Student: The target is nuclear transport factor 2A from land plants: MDPDAVAKAFVEHYYSTFDANRPGLVSLYQEGSMLTFEGQKIQGSQNIVAKLTGLPFQQCKHNITTVDCQPSGPAGGMLVFVSGNLQLAGEQHALKFSQMFHLISNQGNYYVFNDIFRLNYA

The starting binder is a nanobody: QLQLVESGGGLVQAGGSMRLSCAASGSSPNGARGWHRQAPGKQRELVAAISSKSTDYDDSVKGRFTISRDNTKNTVYLQMNSLKVEDTAVYYCSRLFTFSGREGGYWGQGTQVTVSS

The two are predicted to dock like this:
């Protein structure tokens, strides 16, 4: 499988699910998964999705500008780096963000082991 | 809850063709899907994937297998041509992006494909 194709398909899946139905993200994570959200570390799929559903906005749209991908060692894992704009409903200006995912391949499925999200202030 | 049911497997001679179906019931996911196979004594491997924009294949099946989707029937297909004995396996469909399907509904029970020489 082509890593760039997998990374692009993952980014499409992740943000369409986030923007449409954040609870649906729980199946992407597992108990050992970690999200760092603006410096706050959160571990476990239920805790991660609770954080994301608890964010102080309901409707949003992620507009992706860049996707970079590298294999993360010989076992089929991938680092995926994303930059883009987050448009919140009712806000005039979008927020710039960056996000890194470490995807783990297990018998041909991919899930998120590490997730780092940052708003880009500059 | 999403349920996936594979069908279409059976016995076929080498060089033959077969089409597998993966019917989804419950919620209709638009995300990426995959066909996987597991031969005796081997780990499950992804052989074909389909997203909204593209398809991709393992090198061992490229040019012989074609994955497709009919959204009106909530069904993903795997057309297998020029079958070889080494294609013998249980075939599964699943969502491509998930922690392995222990929560039910994400893995079908599979369908056996046996290719005889």
């Amino acid at each position: 499988m082509d890593p760039d194709a997998v990374a692009k398909a993952f980014v499409e899946h992740y943000y369409s699910t986030f923007d449409a139905n954040r609870p649906g993200l729980v199946s992407l994570y597992q108990e050992g998964s970690m999200l760092t959200f603006e410096g706050q570390k959160i571990q476990g799929s239920q805790n991660i999705v609770a954080k994301l559903t608890g964010l102080p906005f309901q409707q949003c749209k992620h507009n992706i500008t860049t996707v970079d991908c590298q294999p993360s060692g010989p076992a089929g894992g991938m680092l995926v780096f994303v930059s883009g704009n987050l448009q919140l409903a009712g806000e005039q200006h979008a927020l710039k963000f960056s996000q890194m995912f470490h995807l783990i391949s297990n018998q041909g499925n991919y899930y998120v082991f590490n997730d780092i999200f940052r708003l880009n202030y500059a | 809850q999403l349920q996936l049911v594979e069908s279409g497997g059976g016995l076929v001679q080498a060089g033959g063709s077969m089409r597998l179906s993966c019917a989804a019931s419950g919620s209709s996911p638009n995300g990426a899907r995959g066909w996987h196979r597991q031969a005796p004594g081997k780990q499950r491997e992804l052989v074909a994937a389909i997203s909204s924009k593209s398809t991709d294949y393992d090198d061992s099946v490229k040019g012989r297998f074609t994955i497709s989707r009919d959204n009106t029937k909530n069904t993903v297909y795997l057309q297998m041509n020029s079958l070889k004995v080494e294609d013998t396996a249980v075939y599964y469909c699943s969502r491509l992006f998930t922690f392995s399907g222990r929560e039910g509904g994400y893995w079908g029970q599979g369908t056996q494909v046996t290719v005889s020489s």

Where do they meet?

Tutor: The target offers a helical surface, including V6, A9, F10, H13 and S27, beside a strand spanning N109 to Y111. The binder's CDR3 loop lies along that strand, while its CDR2 loop and framework reach the target's N-terminal region. Numbering is sequential along each chain, with no antibody scheme. All structures and binding changes here are computational predictions rather than observations.

Student: The first step changes the binder's L to W at position 96 and T to Y at position 98. Both original residues pair with the backbone of target Y110; L96 also rests against Y110, and T98 contacts target S27 and N109. Verdict?

Tutor: Predicted to be strongly detrimental. No reliable binding pose emerges. Two large rings may crowd the strand pairing, though their effects cannot be separated.

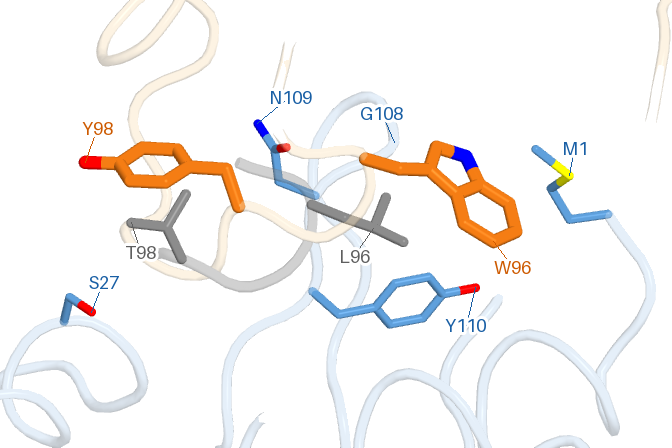
L to W at position 96 and T to Y at position 98, with old side chains gray, new ones orange, and target residues including N109 and Y110 blue. Throughout, dashed lines are the polar contacts of just the one model drawn; a bond that most other predictions lack is treated as absent in the text.

Student: Could T to Y at position 98 weaken binding when paired instead with S to G at position 52, where serine hydrogen-bonds to target E12?

Tutor: Yes, the pair likely weakens it, so the start remains the running best. The pose is uncertain, and suspicion falls on the tyrosine common to both steps.

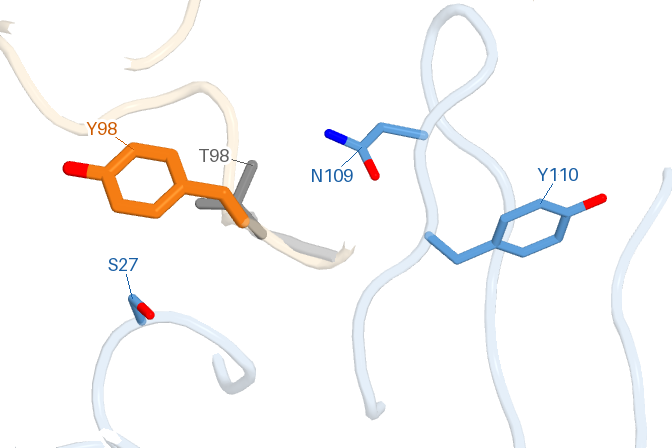
T to Y at position 98, near target S27, N109 and Y110.

Student: Is binding likely to be reinforced by K to Y at position 53? This CDR2 lysine only grazes target E12.

Tutor: Yes, likely reinforced, and this becomes the running best. Tyrosine lies against target K8 and A9. Binder A49 gains contact with target M1, while binder H36 loses its packing against target G108. The benefit may come from the ring or from removing a positive charge near K8.

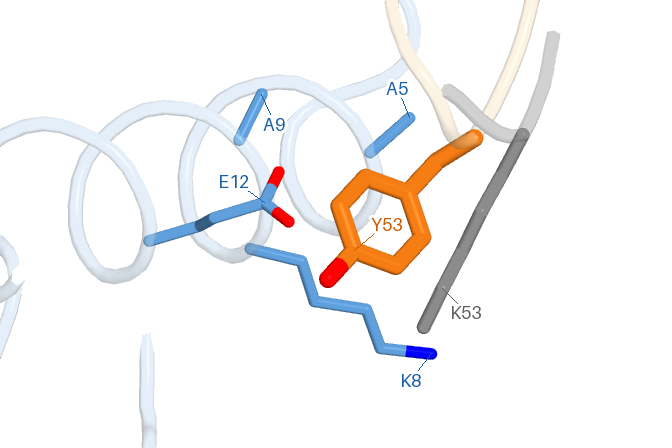
K to Y at position 53, near target K8, A9 and E12.

Student: Verdict on T to I at position 98? Here threonine touches target N109 and pairs with the Y110 backbone.

Tutor: Severely detrimental in the prediction, with no trustworthy pose. Isoleucine keeps threonine's branching, so the small size or the hydroxyl probably matters.

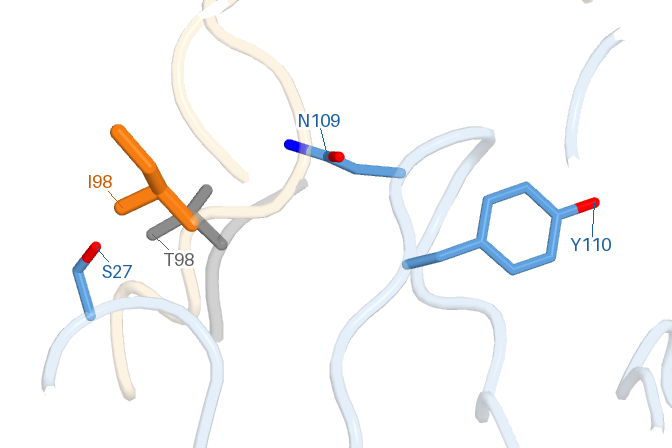
T to I at position 98, beside target S27, N109 and Y110.

Student: Binder S94 hydrogen-bonds to target N109. Could S to H at position 94 weaken the interaction?

Tutor: Yes, it likely weakens it greatly. The binder cannot be placed with confidence; perhaps a ring will not fit where the short hydroxyl reaches N109.

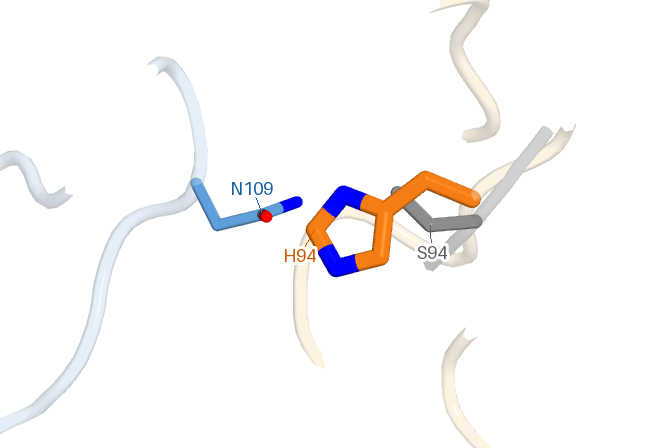
S to H at position 94, with target N109.

Student: Binder D56 touches target M1 and bonds to its backbone. Binder F99 pairs with the backbone of target S27 and leans on Q30 and Y111. Is binding likely to be reinforced by D to M at position 56 with F to S at position 99?

Tutor: Yes, likely reinforced, and both join the running best. M56 nestles against target A5 and V6. S99 keeps the old contacts and adds hydrogen bonds to the target backbone at S27 and Y29. Binder S51 replaces Y53 against target A9, binder H36 regains its packing, and binder A49 loses its contact. Methionine plausibly suits the nonpolar patch and serine the exposed backbone, but neither earns the credit alone.

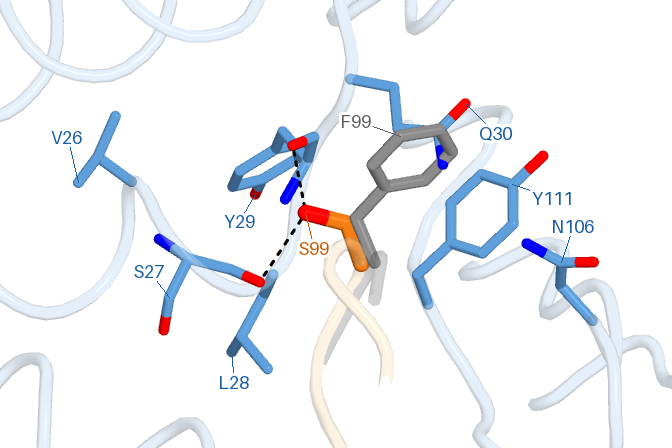
F to S at position 99, near target S27, Y29, Q30 and Y111.

Student: Verdict on A to P at position 32, in CDR1, where alanine just brushes target A9?

Tutor: Predicted to be beneficial, so it is carried forward too. Proline settles against target H13, and its rigid ring may also steady the loop.

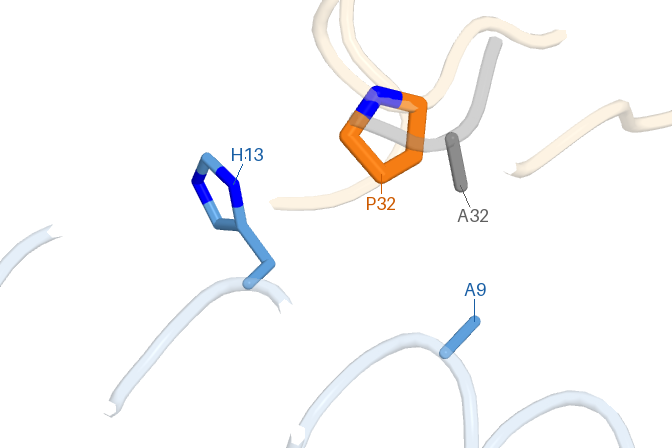
A to P at position 32, with target A9 and H13.

Student: Binder F97 sits among target V6, A9, F10, H13 and Y110. Could F to D at position 97 weaken binding?

Tutor: Yes, it likely weakens it drastically, leaving no dependable pose. Burying a charge in this largely nonpolar pocket would probably cost its hydration with little in return.

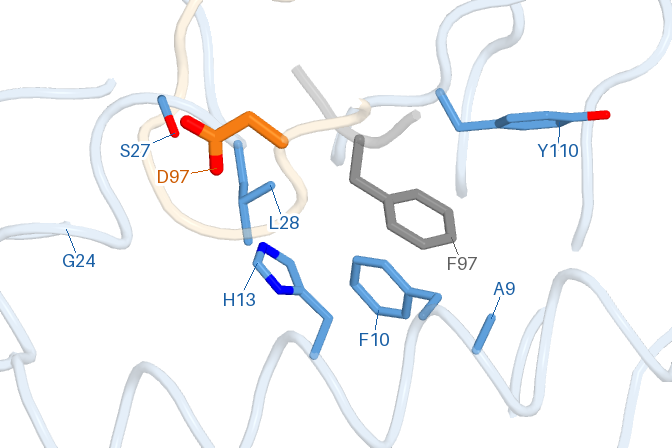
F to D at position 97, near target F10, H13 and Y110.

Student: Binder S99 bonds to the target backbone at S27 and Y29, and now rests against Y29 and Y111. Is binding likely to be reinforced by S to I at position 99?

Tutor: No, likely undermined. Isoleucine touches target Q30 and Y111 but loses those hydrogen bonds, and binder H36, Y53 and T98 also shed contacts. This suggests a small hydroxyl-bearing residue serves better here than hydrophobic bulk.

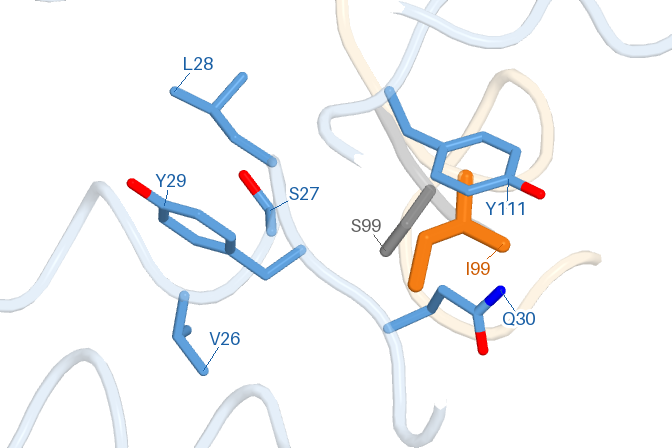
S to I at position 99, near target S27, Y29, Q30 and Y111.

Student: Verdict on G to D at position 101, where glycine scarcely reaches target N109?

Tutor: Neutral in the prediction, so the running best stands. Aspartate finds no lasting partner. Binder R44 loses a hydrogen bond to target Q107 and binder Y53 leaves target K8, apparently at little cost.

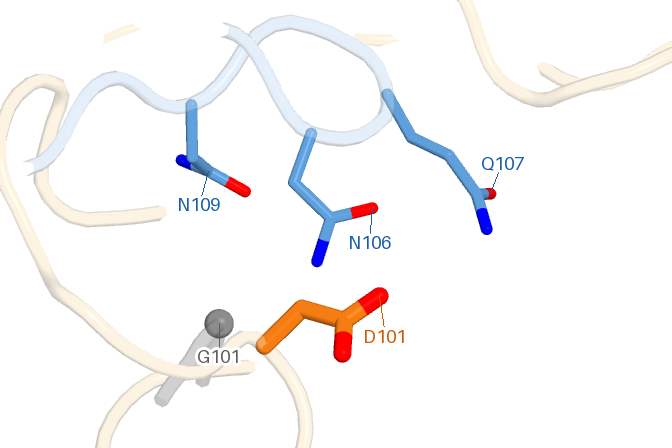
G to D at position 101, near target Q107 and N109.

Student: Could F to W at position 97 weaken binding, given phenylalanine's place between the target's helix and Y110?

Tutor: Yes, it likely weakens it sharply. No convincing pose results. Tryptophan is also aromatic, but its double ring may be too large for the pocket.

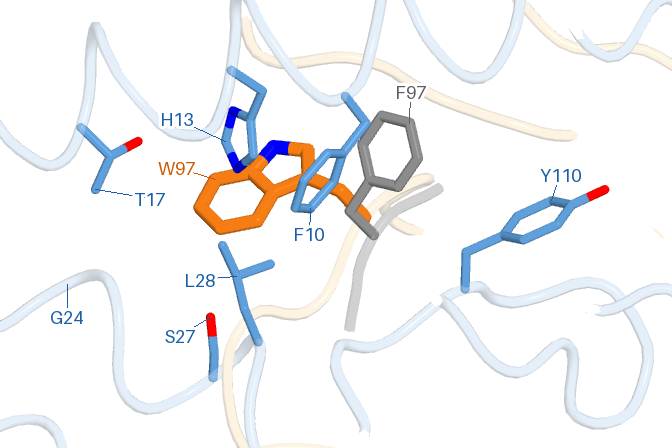
F to W at position 97, near target F10, H13 and Y110.

Student: Is binding likely to be reinforced by F to I at position 97 with T to I at position 98, replacing the pocket residue and its neighbor on target N109 and Y110?

Tutor: No, likely badly undermined, and the binder's placement is unclear. Isoleucine at 98 is already unfavorable alone, so this says little about isoleucine at 97.

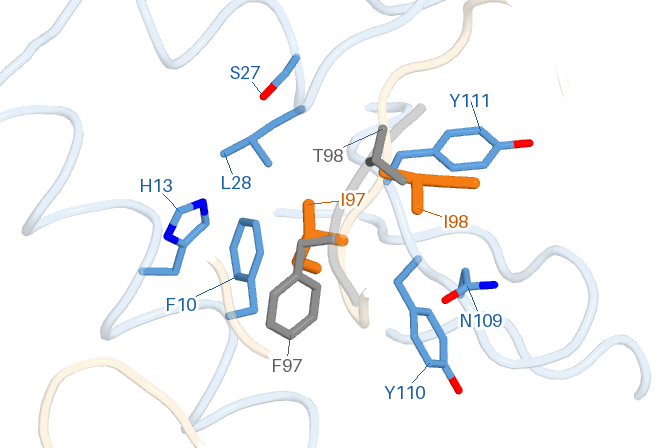
F to I at position 97 and T to I at position 98, near target F10, N109 and Y110.

Student: Binder R95 hydrogen-bonds through its backbone to target N109. Verdict on R to N at position 95?

Tutor: Predicted to be highly detrimental, without a reliable pose. The contacts don't explain it, since asparagine has the same backbone. Arginine might support the shape of CDR3.

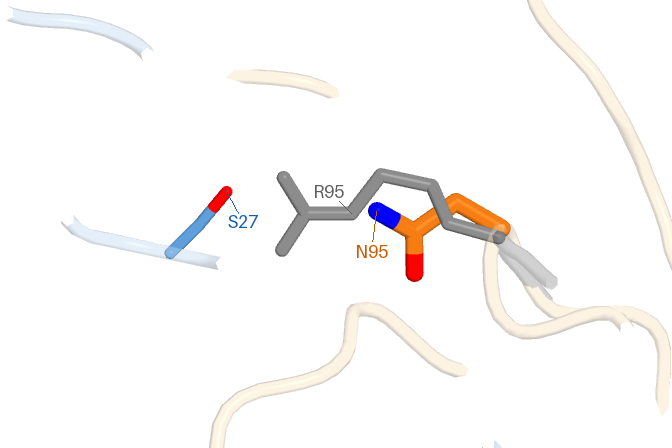
R to N at position 95, with target S27.

Student: Binder Y53 now lies against target K8 and E12, while binder G101 skims target N109. Could Y to G at position 53 with G to D at position 101 weaken binding?

Tutor: Unlikely; it should stay similar, and neither is kept. G53 hardly reaches E12, and D101 has no stable contact. The ring seems dispensable here, so the earlier gain may owe more to removing lysine.

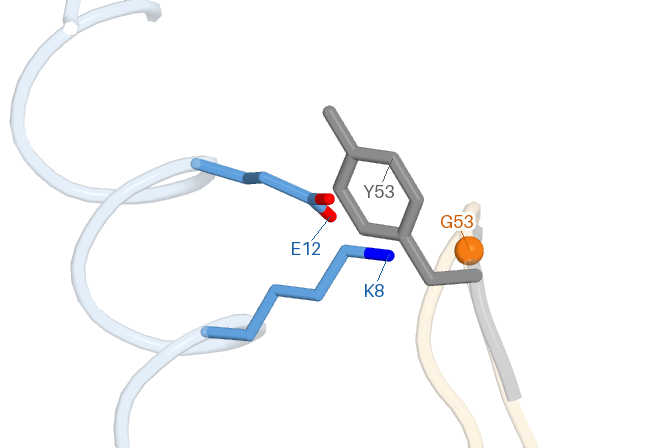
Y to G at position 53, with target K8 and E12.

Student: Binder S52 now only grazes target E12. Is binding likely to be reinforced by S to R at position 52?

Tutor: No, likely left as is. Arginine lies against E12 and forms a salt bridge with it, but binder Y53 loses target K8. The changes may cancel, and exposed salt bridges often add little because water competes for both charges.

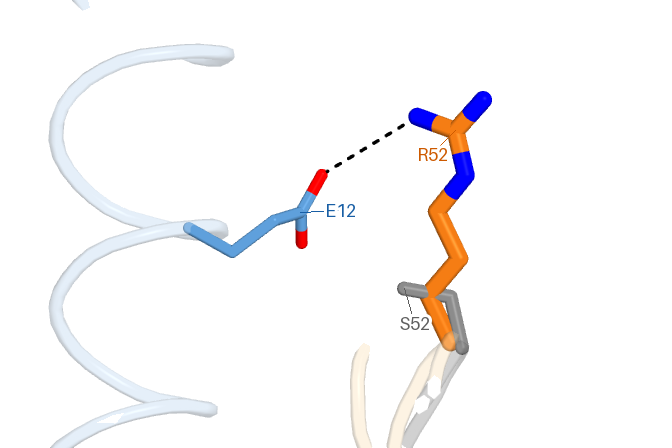
S to R at position 52, with target E12.

Student: Verdict on F to A at position 97, whose ring meets target F10, Y110 and the rest of the pocket?

Tutor: Expected to be very detrimental, with no credible pose. A methyl group probably leaves most of the pocket empty.

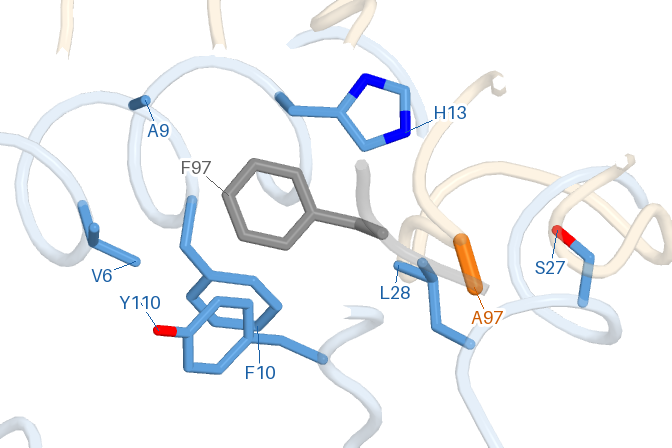
F to A at position 97, near target V6, F10, H13 and Y110.

Student: Could F to Y at position 97 weaken binding in that same pocket?

Tutor: Yes, it likely weakens it greatly. Tyrosine still touches target A9, F10, H13 and Y110, and trades packing against V6 for a hydrogen bond to its backbone. That bond presumably cannot repay the cost of burying a hydroxyl in a tight space.

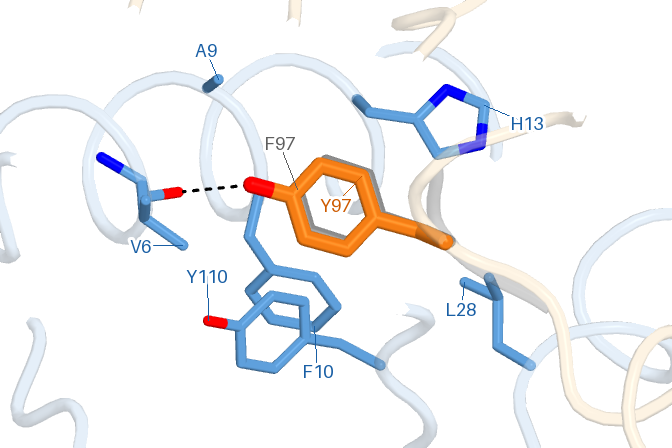
F to Y at position 97, near target V6, A9, F10, H13 and Y110.

Student: Is binding likely to be reinforced by S to T at position 52, where serine brushes target E12?

Tutor: No, likely unchanged, so serine stays. Threonine makes no persistent contact, and binder Y53 again parts from target K8. Position 52 appears peripheral.

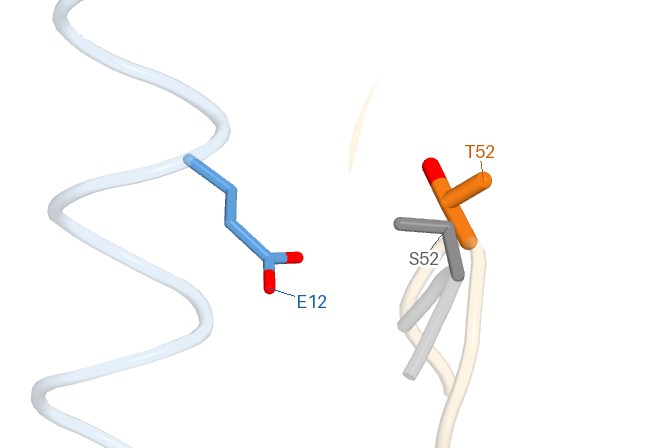
S to T at position 52, with target E12.

Student: Which design ranks best overall?

Tutor: The one combining A to P at position 32, K to Y at position 53, D to M at position 56 and F to S at position 99. It is predicted to bind far better than the start, with a confidently modelled interface: QLQLVESGGGLVQAGGSMRLSCAASGSSPNGPRGWHRQAPGKQRELVAAISSYSTMYDDSVKGRFTISRDNTKNTVYLQMNSLKVEDTAVYYCSRLFTSSGREGGYWGQGTQVTVSS

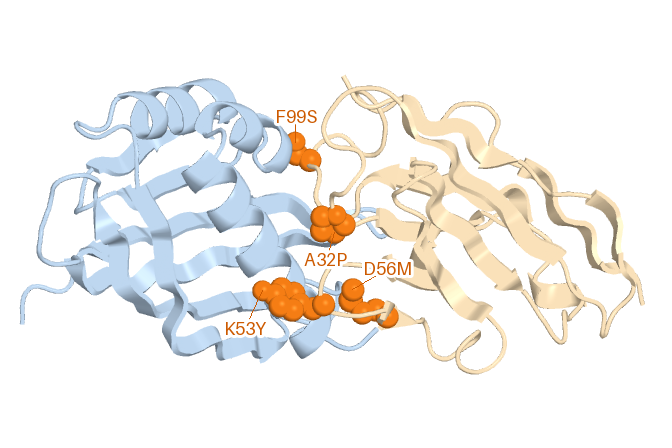
The whole final complex, with the target pale blue, the binder pale orange and side chains that differ from the start as orange spheres.

Student: What does this target want from a binder?

Tutor: The predictions favor an interface carried by binder positions 94 to 99. Phenylalanine at 97 fills the pocket between the target's helix and strand, L96 and T98 pair with the backbone of target Y110, and serines at 94 and 99 supply short hydrogen bonds. R95 is favored too, for unclear reasons.

Around that core, they favor proline at 32 against target H13 and methionine at 56 against target M1, A5 and V6, although methionine is never assessed alone. Binder positions 52, 53 and 101 look more tolerant. They disfavor bulkier residues at 94, 98 and 99, and a smaller, larger, charged or hydroxyl-bearing side chain at 97, even one that adds a hydrogen bond.